# Tuning a minibinder against a DUF4325 protein

The target is a DUF4325 domain-containing protein from Pseudomonadota.

Target sequence: MSNKVICIAKNYSDTPAGRYYSDGSFSGERFREEFLYPALKDNEHVEINLDGTLGLGSSFLEEAFGGLIREKGMCLDDIKMKLEIISQRAVYKNRIWEYLEEAQLEKDR

Starting binder sequence: QIVVMTEKGQGLLRNFLEDKFEDKPGAPERIREAMAAFRERFPGPSDPDEILRAIEEAIEALA

In silico complex, binder last:
């Protein structure tokens, strides 16, 4: 069984922000393409820890996670089986799953 | 060092603006304009106190 843990604050940035590569060095697109999607592709289970960041914006979270479905073609059921979000702030966890659900609904249209 | 400080300032500003204006009409354009103005004001190494003050001013101006 292969497992991967990524702590955004330690392994990426404590101030991730922006949607696309053009928005800055630690955007949601870059996190998805260089960390999140490769981890999901290469491992049976992936844990993403959000603690330690100085805030998480909607463009970062939606692009990183919603983009798994919209841009990388994953489906919500597979993501539910593989991905765990760790956060002391439930609001961020809830937003991530809402973005994933919205992306799947748009894909199914 | 100061370059690193500028990027963190940009991130903090964007995250606050997104939280404050997420559901308002025209929010993406307003945020893009504010970020462009911030980058123009701080194109290179800058005094961290000036960066913090500019973030506070941008937050107040868009509130």

Every structure and every effect on binding described here is predicted by computation, not measured.

## Step 1: A54→G

The binder's A54 lies in helix 3 and has no lasting contact with the target. With glycine in its place, the modelled interaction gets stronger, and this variant becomes the parent sequence.

G54 does not engage the target either, and the binder's R14 stops resting against target A17. These contacts do not explain the gain.

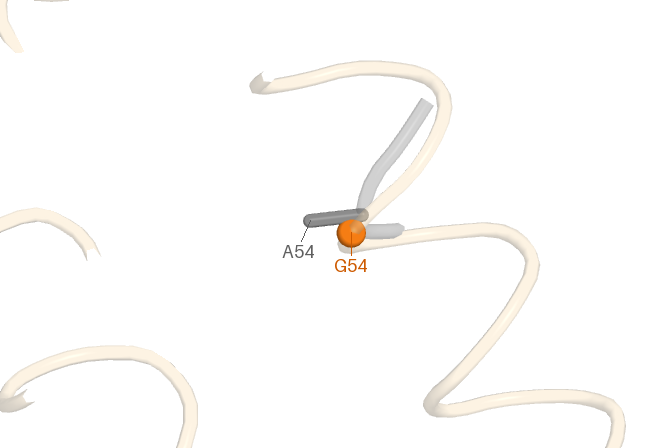
A54→G, with the old binder laid onto the new pose, the old side chain gray and the new residue orange; target residues, blue in close-ups, are too distant to appear here. In every panel, a dashed line is a polar contact in that particular model; the text goes by what most predictions agree on, which may be fewer bonds.

## Step 2: E7→K

In binder helix 1, E7 lies against target S25 and hydrogen bonds to both its backbone and its side chain. Lysine makes the modelled interaction much weaker, so E7 stays.

The variant cannot be placed on the target with confidence. A carboxylate accepts hydrogen bonds, whereas lysine's ammonium group only donates them, so lysine probably cannot reproduce the grip on S25.

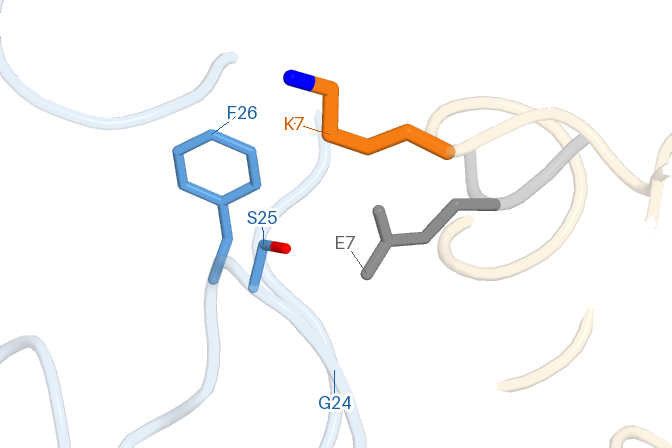
The binder's E7→K replacement beside target G24, S25 and F26.

## Step 3: L12→I

L12, also in binder helix 1, nestles against target T15 and L54. When its isomer isoleucine takes over, the modelled interaction weakens, and the parent sequence keeps leucine.

I12 only grazes T15 and loses L54. Both side chains are hydrophobic, so shape is the likely cause: isoleucine branches nearer the backbone and puts less bulk at its tip.

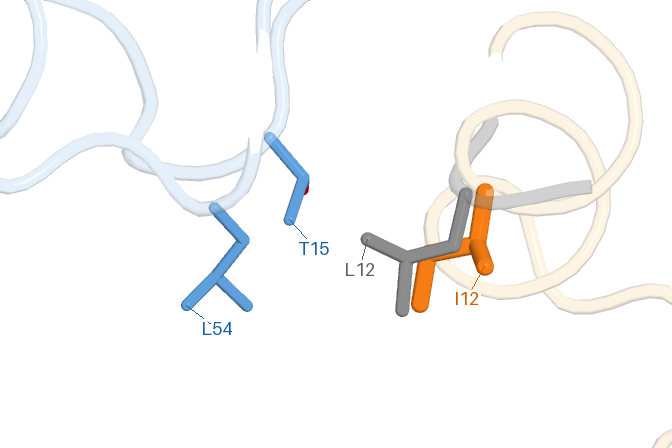
L12→I in the binder, with target T15 and L54.

## Step 4: E18→S

From helix 1, the binder's E18 hydrogen bonds to the backbone of target S58 and S59 and to the side chain of S59, against which it also rests. The modelled interaction is far weaker with serine, and the replacement is dropped.

No reliable bound arrangement emerges. Serine can form hydrogen bonds, but it is uncharged and probably too short to reach these residues in the target's helix.

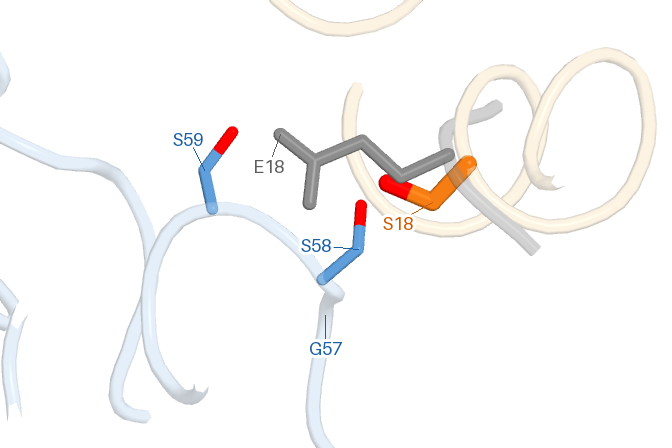
E18→S near target G57, S58 and S59, with the variant laid onto the parent's pose.

## Step 5: E7→D

This replacement shortens the binder's E7 by one methylene group, preserving the carboxylate that engages the backbone and side chain of target S25. The result is a weaker modelled interaction, and glutamate is retained.

D7 still hydrogen bonds to the S25 side chain, but the backbone bond and the close packing are gone. Since aspartate costs less than lysine, the acidic group appears to do part of the work and glutamate's reach the rest.

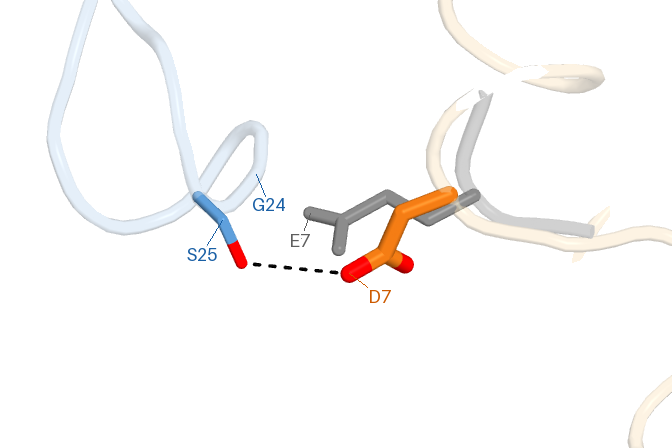
E7→D in the binder, next to target G24 and S25.

## Step 6: N15→F

N15 in binder helix 1 forms hydrogen bonds with the backbone of target P16 and G55. Phenylalanine weakens the modelled interaction greatly and is not carried forward.

The binder's position on the target becomes uncertain. A phenyl ring cannot replace the hydrogen bonds of an amide, and it may also be too bulky for a site so close to the target's main chain.

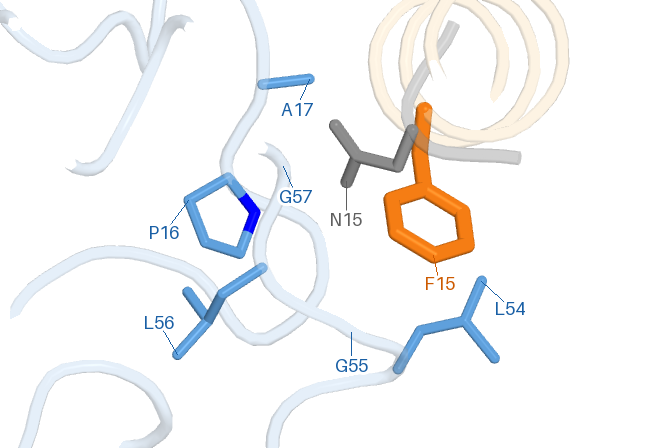
The binder's N15→F among target P16, A17 and L54 through G57.

## Step 7: E18→T

Threonine now replaces the binder's E18, the hydrogen-bonding partner of target S58 and S59. The modelled interaction gets much weaker, leaving the parent sequence unchanged.

As with serine, the prediction yields no dependable complex. Threonine adds a methyl group but holds its hydroxyl no farther from the backbone, so it probably suffers from the same lack of reach and charge.

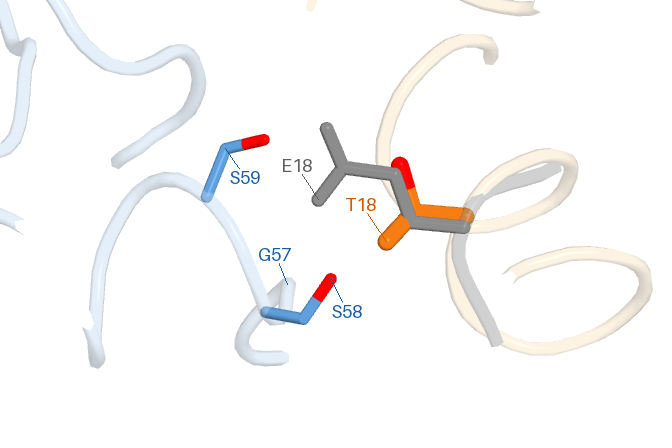
The E18→T variant superimposed on the parent's pose, with target G57, S58 and S59.

## Step 8: P28→E

P28 sits in binder helix 2 and makes no consistent contact with the target. Glutamate here makes the modelled interaction much stronger. The new parent sequence carries both G54 and E28.

E28 lies against target R19 and forms a salt bridge with it. Elsewhere in the binder, R32 now touches target Y20 and pairs with the charge of target D23, while R14 regains target A17. The gain plausibly comes from helix 2 engaging more fully, presenting an acid to the target's arginine and a base to its aspartate.

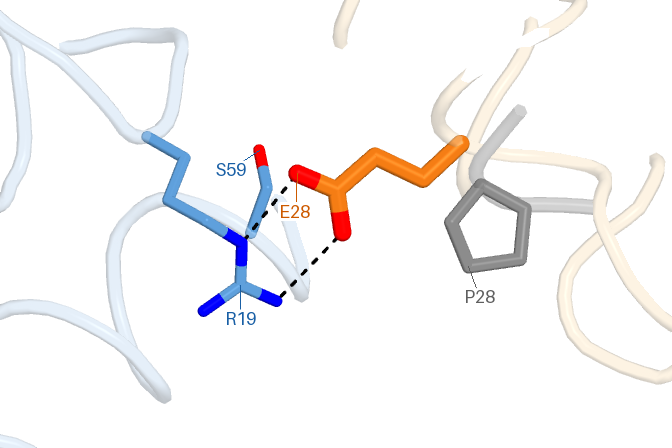
P28→E in the binder, with target R19 and S59.

## Step 9: E28→I

The binder's E28, which meets target R19 through both packing and charge, is exchanged for isoleucine. A much weaker modelled interaction follows, so E28 remains.

I28 loses R19 and merely brushes target S58 and S59. Binder R14 loses target A17, and binder N15 trades contact with target G57 for a hydrogen bond to the backbone of target G55. The missing salt bridge is a likely cause, since a hydrocarbon side chain offers nothing to arginine's charge.

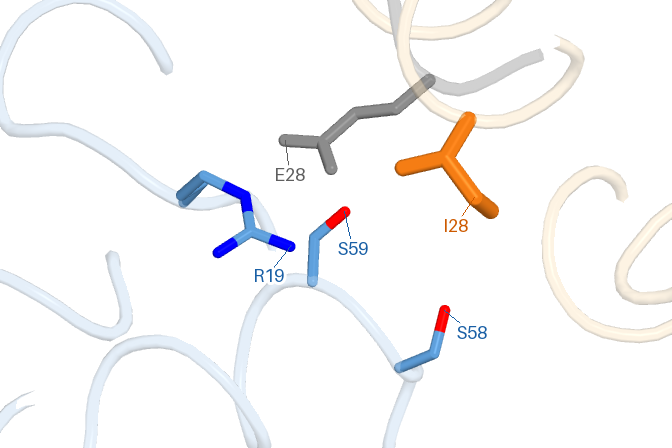
The binder's E28→I alongside target R19, S58 and S59.

## Step 10: R14→Y

R14 in binder helix 1 lies across target A17, G18 and D23 and forms a salt bridge with D23. With tyrosine, the modelled interaction gets weaker, and the parent sequence keeps arginine.

Y14 covers the same residues without the salt bridge. Binder R32 gains packing against D23, and binder R39 hydrogen bonds to the backbone of target S22 and D23, while binder N15 loses target G57. Tyrosine's ring and the added contacts apparently fall short of repaying these losses.

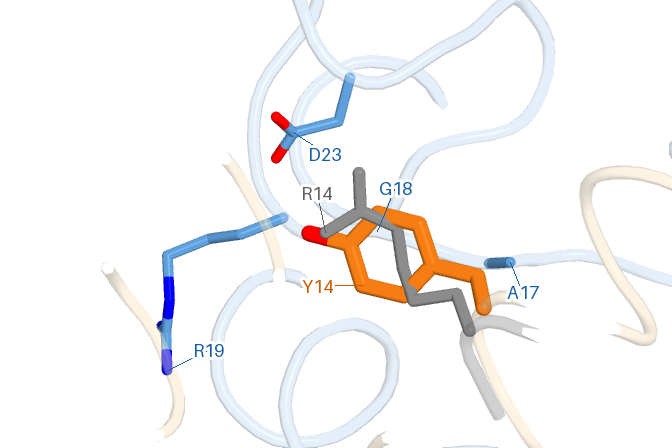
R14→Y in the binder, facing target A17, G18, R19 and D23.

## Step 11: K8→R, A34→H and A37→I

K8 in binder helix 1 forms a salt bridge with target D14 and leans on target T15, whereas A34 and A37 in binder helix 2 have no regular target partners. Together, the three replacements leave the modelled interaction far weaker, and none is kept.

R8 preserves lysine's contacts, and H34 and I37 add none. Packing is lost between binder R14 and target D23, binder N15 and target G57, and binder E28 and target R19. This suggests a shift in how the binder sits, which cannot be assigned to any single replacement.

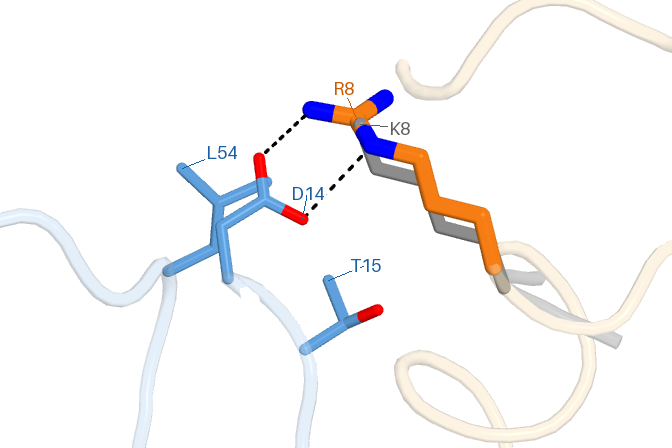
The binder's K8→R with target D14, T15 and L54.

## Step 12: R14→A

Alanine trims away most of the binder's R14, the side chain that spans target A17, G18 and D23. The modelled interaction weakens sharply, and the variant is set aside.

A14 has no persistent contact with the target. Binder E18 gains a hydrogen bond to target S58, and binder N15 loses target G57. Tyrosine also lacks the salt bridge but keeps the packing and costs less, which suggests that covering this patch matters in its own right.

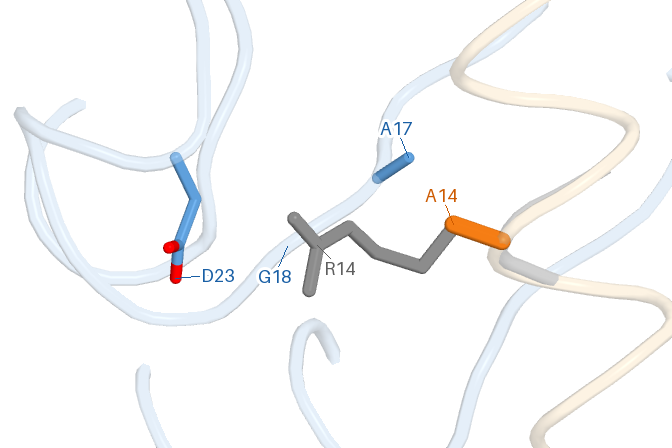
R14→A in the binder, opposite target A17, G18 and D23.

## Step 13: K8→S

Here the binder's K8, partner to target D14 and T15, is replaced on its own. Serine gives a much weaker modelled interaction, so lysine stays.

The prediction no longer settles on a trustworthy placement. A short, neutral side chain cannot form a salt bridge with D14 and probably misses T15, which may loosen this end of helix 1.

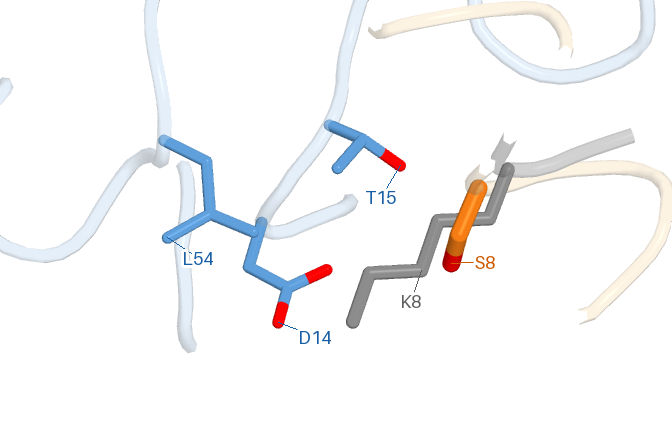
The binder's K8→S near target D14, T15 and L54.

## Step 14: K8→Y, G11→L and R14→Y

All three positions lie along binder helix 1. K8 and R14 form salt bridges with target D14 and D23, respectively, and G11 between them makes glancing contact with target A17. The modelled interaction becomes far weaker, and the parent sequence stands.

The complex is too uncertain for new contacts to be read. Neither tyrosine can supply a salt bridge, and leucine may crowd a spot where glycine allows close approach. R14→Y alone costs less, so the other replacements probably contribute, though their shares are unknown.

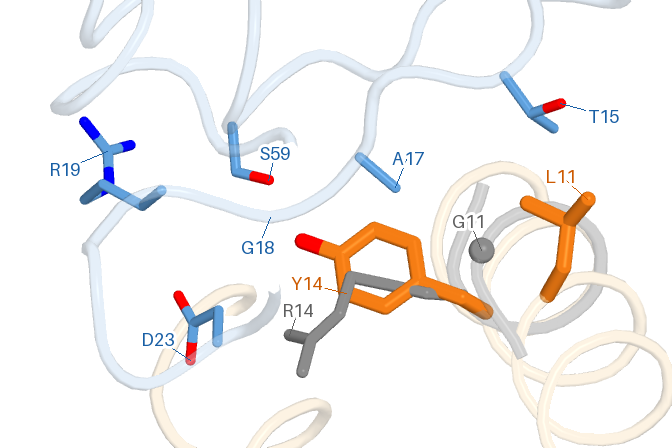
R14→Y and G11→L, laid onto the parent's pose, with target residues including T15, A17, G18 and D23.

## Step 15: E28→D

Aspartate shortens the binder's E28, the helix 2 partner of target R19, while keeping its charge. This makes the modelled interaction much weaker, and glutamate is retained.

D28 holds no steady contact with the target, and the salt bridge between binder R32 and target D23 disappears too. Taken with the isoleucine result, this implies that position 28 needs both a negative charge and the length to deliver it.

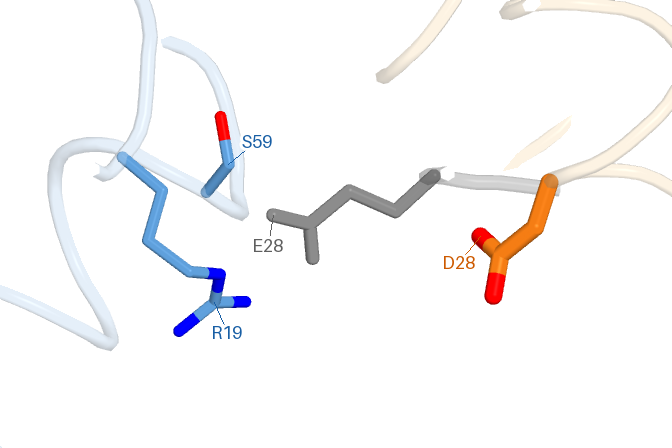
E28→D in the binder, with target R19 and S59.

## Step 16: E18→L

Leucine takes the place of the binder's E18, which hydrogen bonds to target S58 and S59. The modelled interaction is greatly weakened, so the replacement is discarded.

No convincing docked structure is found. Leucine is nearer to glutamate in size than serine or threonine is, but its side chain cannot hydrogen bond. Bulk alone seems inadequate at this polar site.

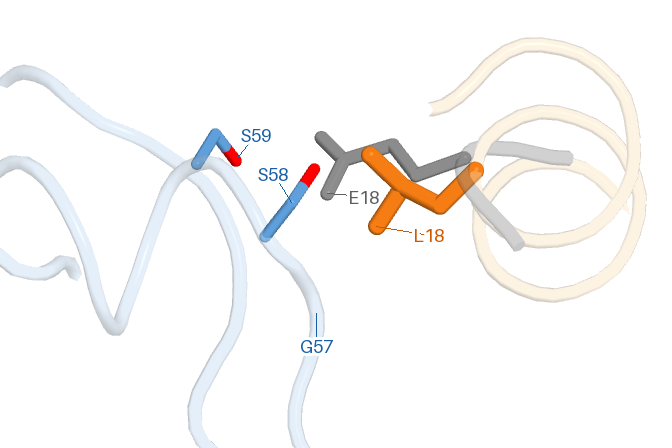
The E18→L variant overlaid on the parent's pose, beside target G57, S58 and S59.

## Step 17: Q10→L, R14→W and D19→E

In binder helix 1, Q10 and D19 have no stable target contacts, while R14 covers target A17, G18 and D23 and pairs with the charge of D23. With all three replaced, the modelled interaction gets stronger, and the variant becomes the parent sequence.

W14 covers the same patch without a salt bridge, and L10 and E19 remain unengaged. Binder E22 gains a hydrogen bond to target S58, binder R32 settles against D23, and binder R39 bonds to the D23 backbone, while binder N15 loses target G57. Tryptophan's broader ring may compensate for the lost charge better than tyrosine's does. However, leucine and glutamate also suit helices well, and no variant separates the three effects.

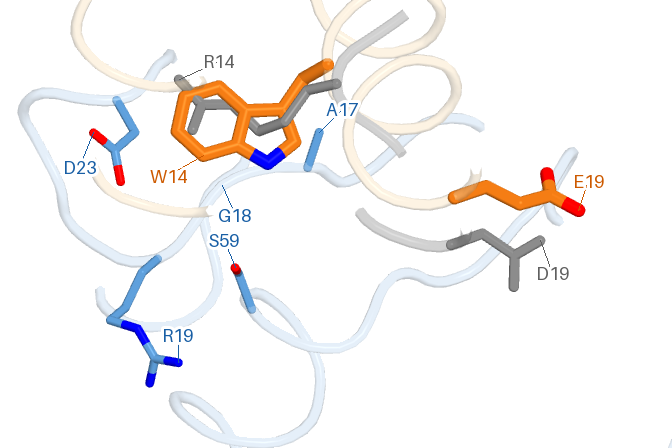
The binder's R14→W and D19→E, with target A17, G18, R19, D23 and S59.

## Step 18: E18→S

Serine is tried in the new parent sequence, where binder E18 touches target G57 and hydrogen bonds to target S58 and S59. Once again the modelled interaction gets much weaker, and E18 is kept.

S18 makes no sustained contact, and binder E22 loses its hydrogen bond to S58. The newer contacts apparently cannot stand in for a glutamate at position 18.

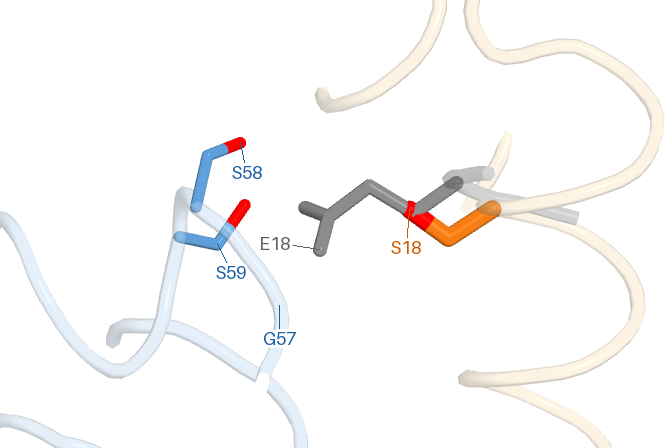
E18→S in the binder, with target G57, S58 and S59.

## The resulting design

The best design is the one from step 17, which carries Q10→L, R14→W, D19→E, P28→E and A54→G. Its modelled interaction is much stronger than that of the starting binder, and its interface is predicted with confidence.

Final binder sequence: QIVVMTEKGLGLLWNFLEEKFEDKPGAEERIREAMAAFRERFPGPSDPDEILRGIEEAIEALA

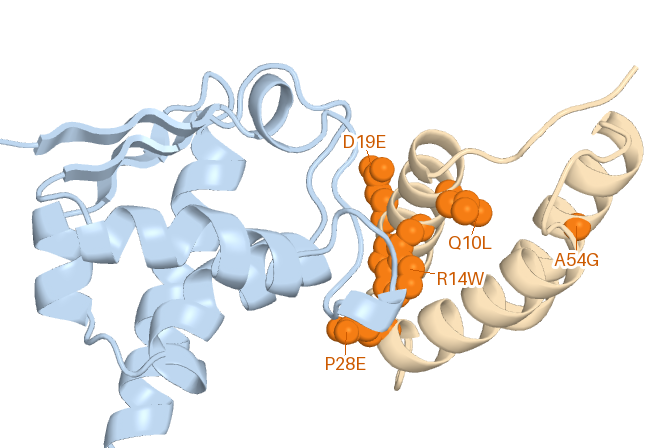
The whole final complex, with the target pale blue, the binder pale orange and the side chains that differ from the start as orange spheres.

## What this target wants from a binder

The predictions favor a helix 1 whose side chains match the target in both chemistry and reach. Glutamate is preferred at binder position 7 for target S25, and at position 18 for target S58 and S59. Between them, the binder does well with lysine at 8 for target D14, leucine at 12 for target T15 and L54, and asparagine at 15 for the backbone of target P16. Position 14 calls for a large side chain over target A17, G18 and D23: arginine serves, as does tryptophan in the company of binder L10 and E19.

On helix 2, the predictions favor glutamate at 28, which pairs with target R19 and, in the final complex, hydrogen bonds to target S59. Binder R32 meets target Y20 and D23, with support from binder R39 at the D23 backbone and the binder's loop residue E22 at target S58. Placement probably matters in this charged cluster, because E28 also lies near the like charge of D23, and R32 near that of R19.

The predictions disfavor shortening the glutamates at 7, 18 and 28, or removing or reversing their charge. They also weigh against small residues at 8 and 14, isoleucine at 12, tyrosine at 14 and phenylalanine at 15.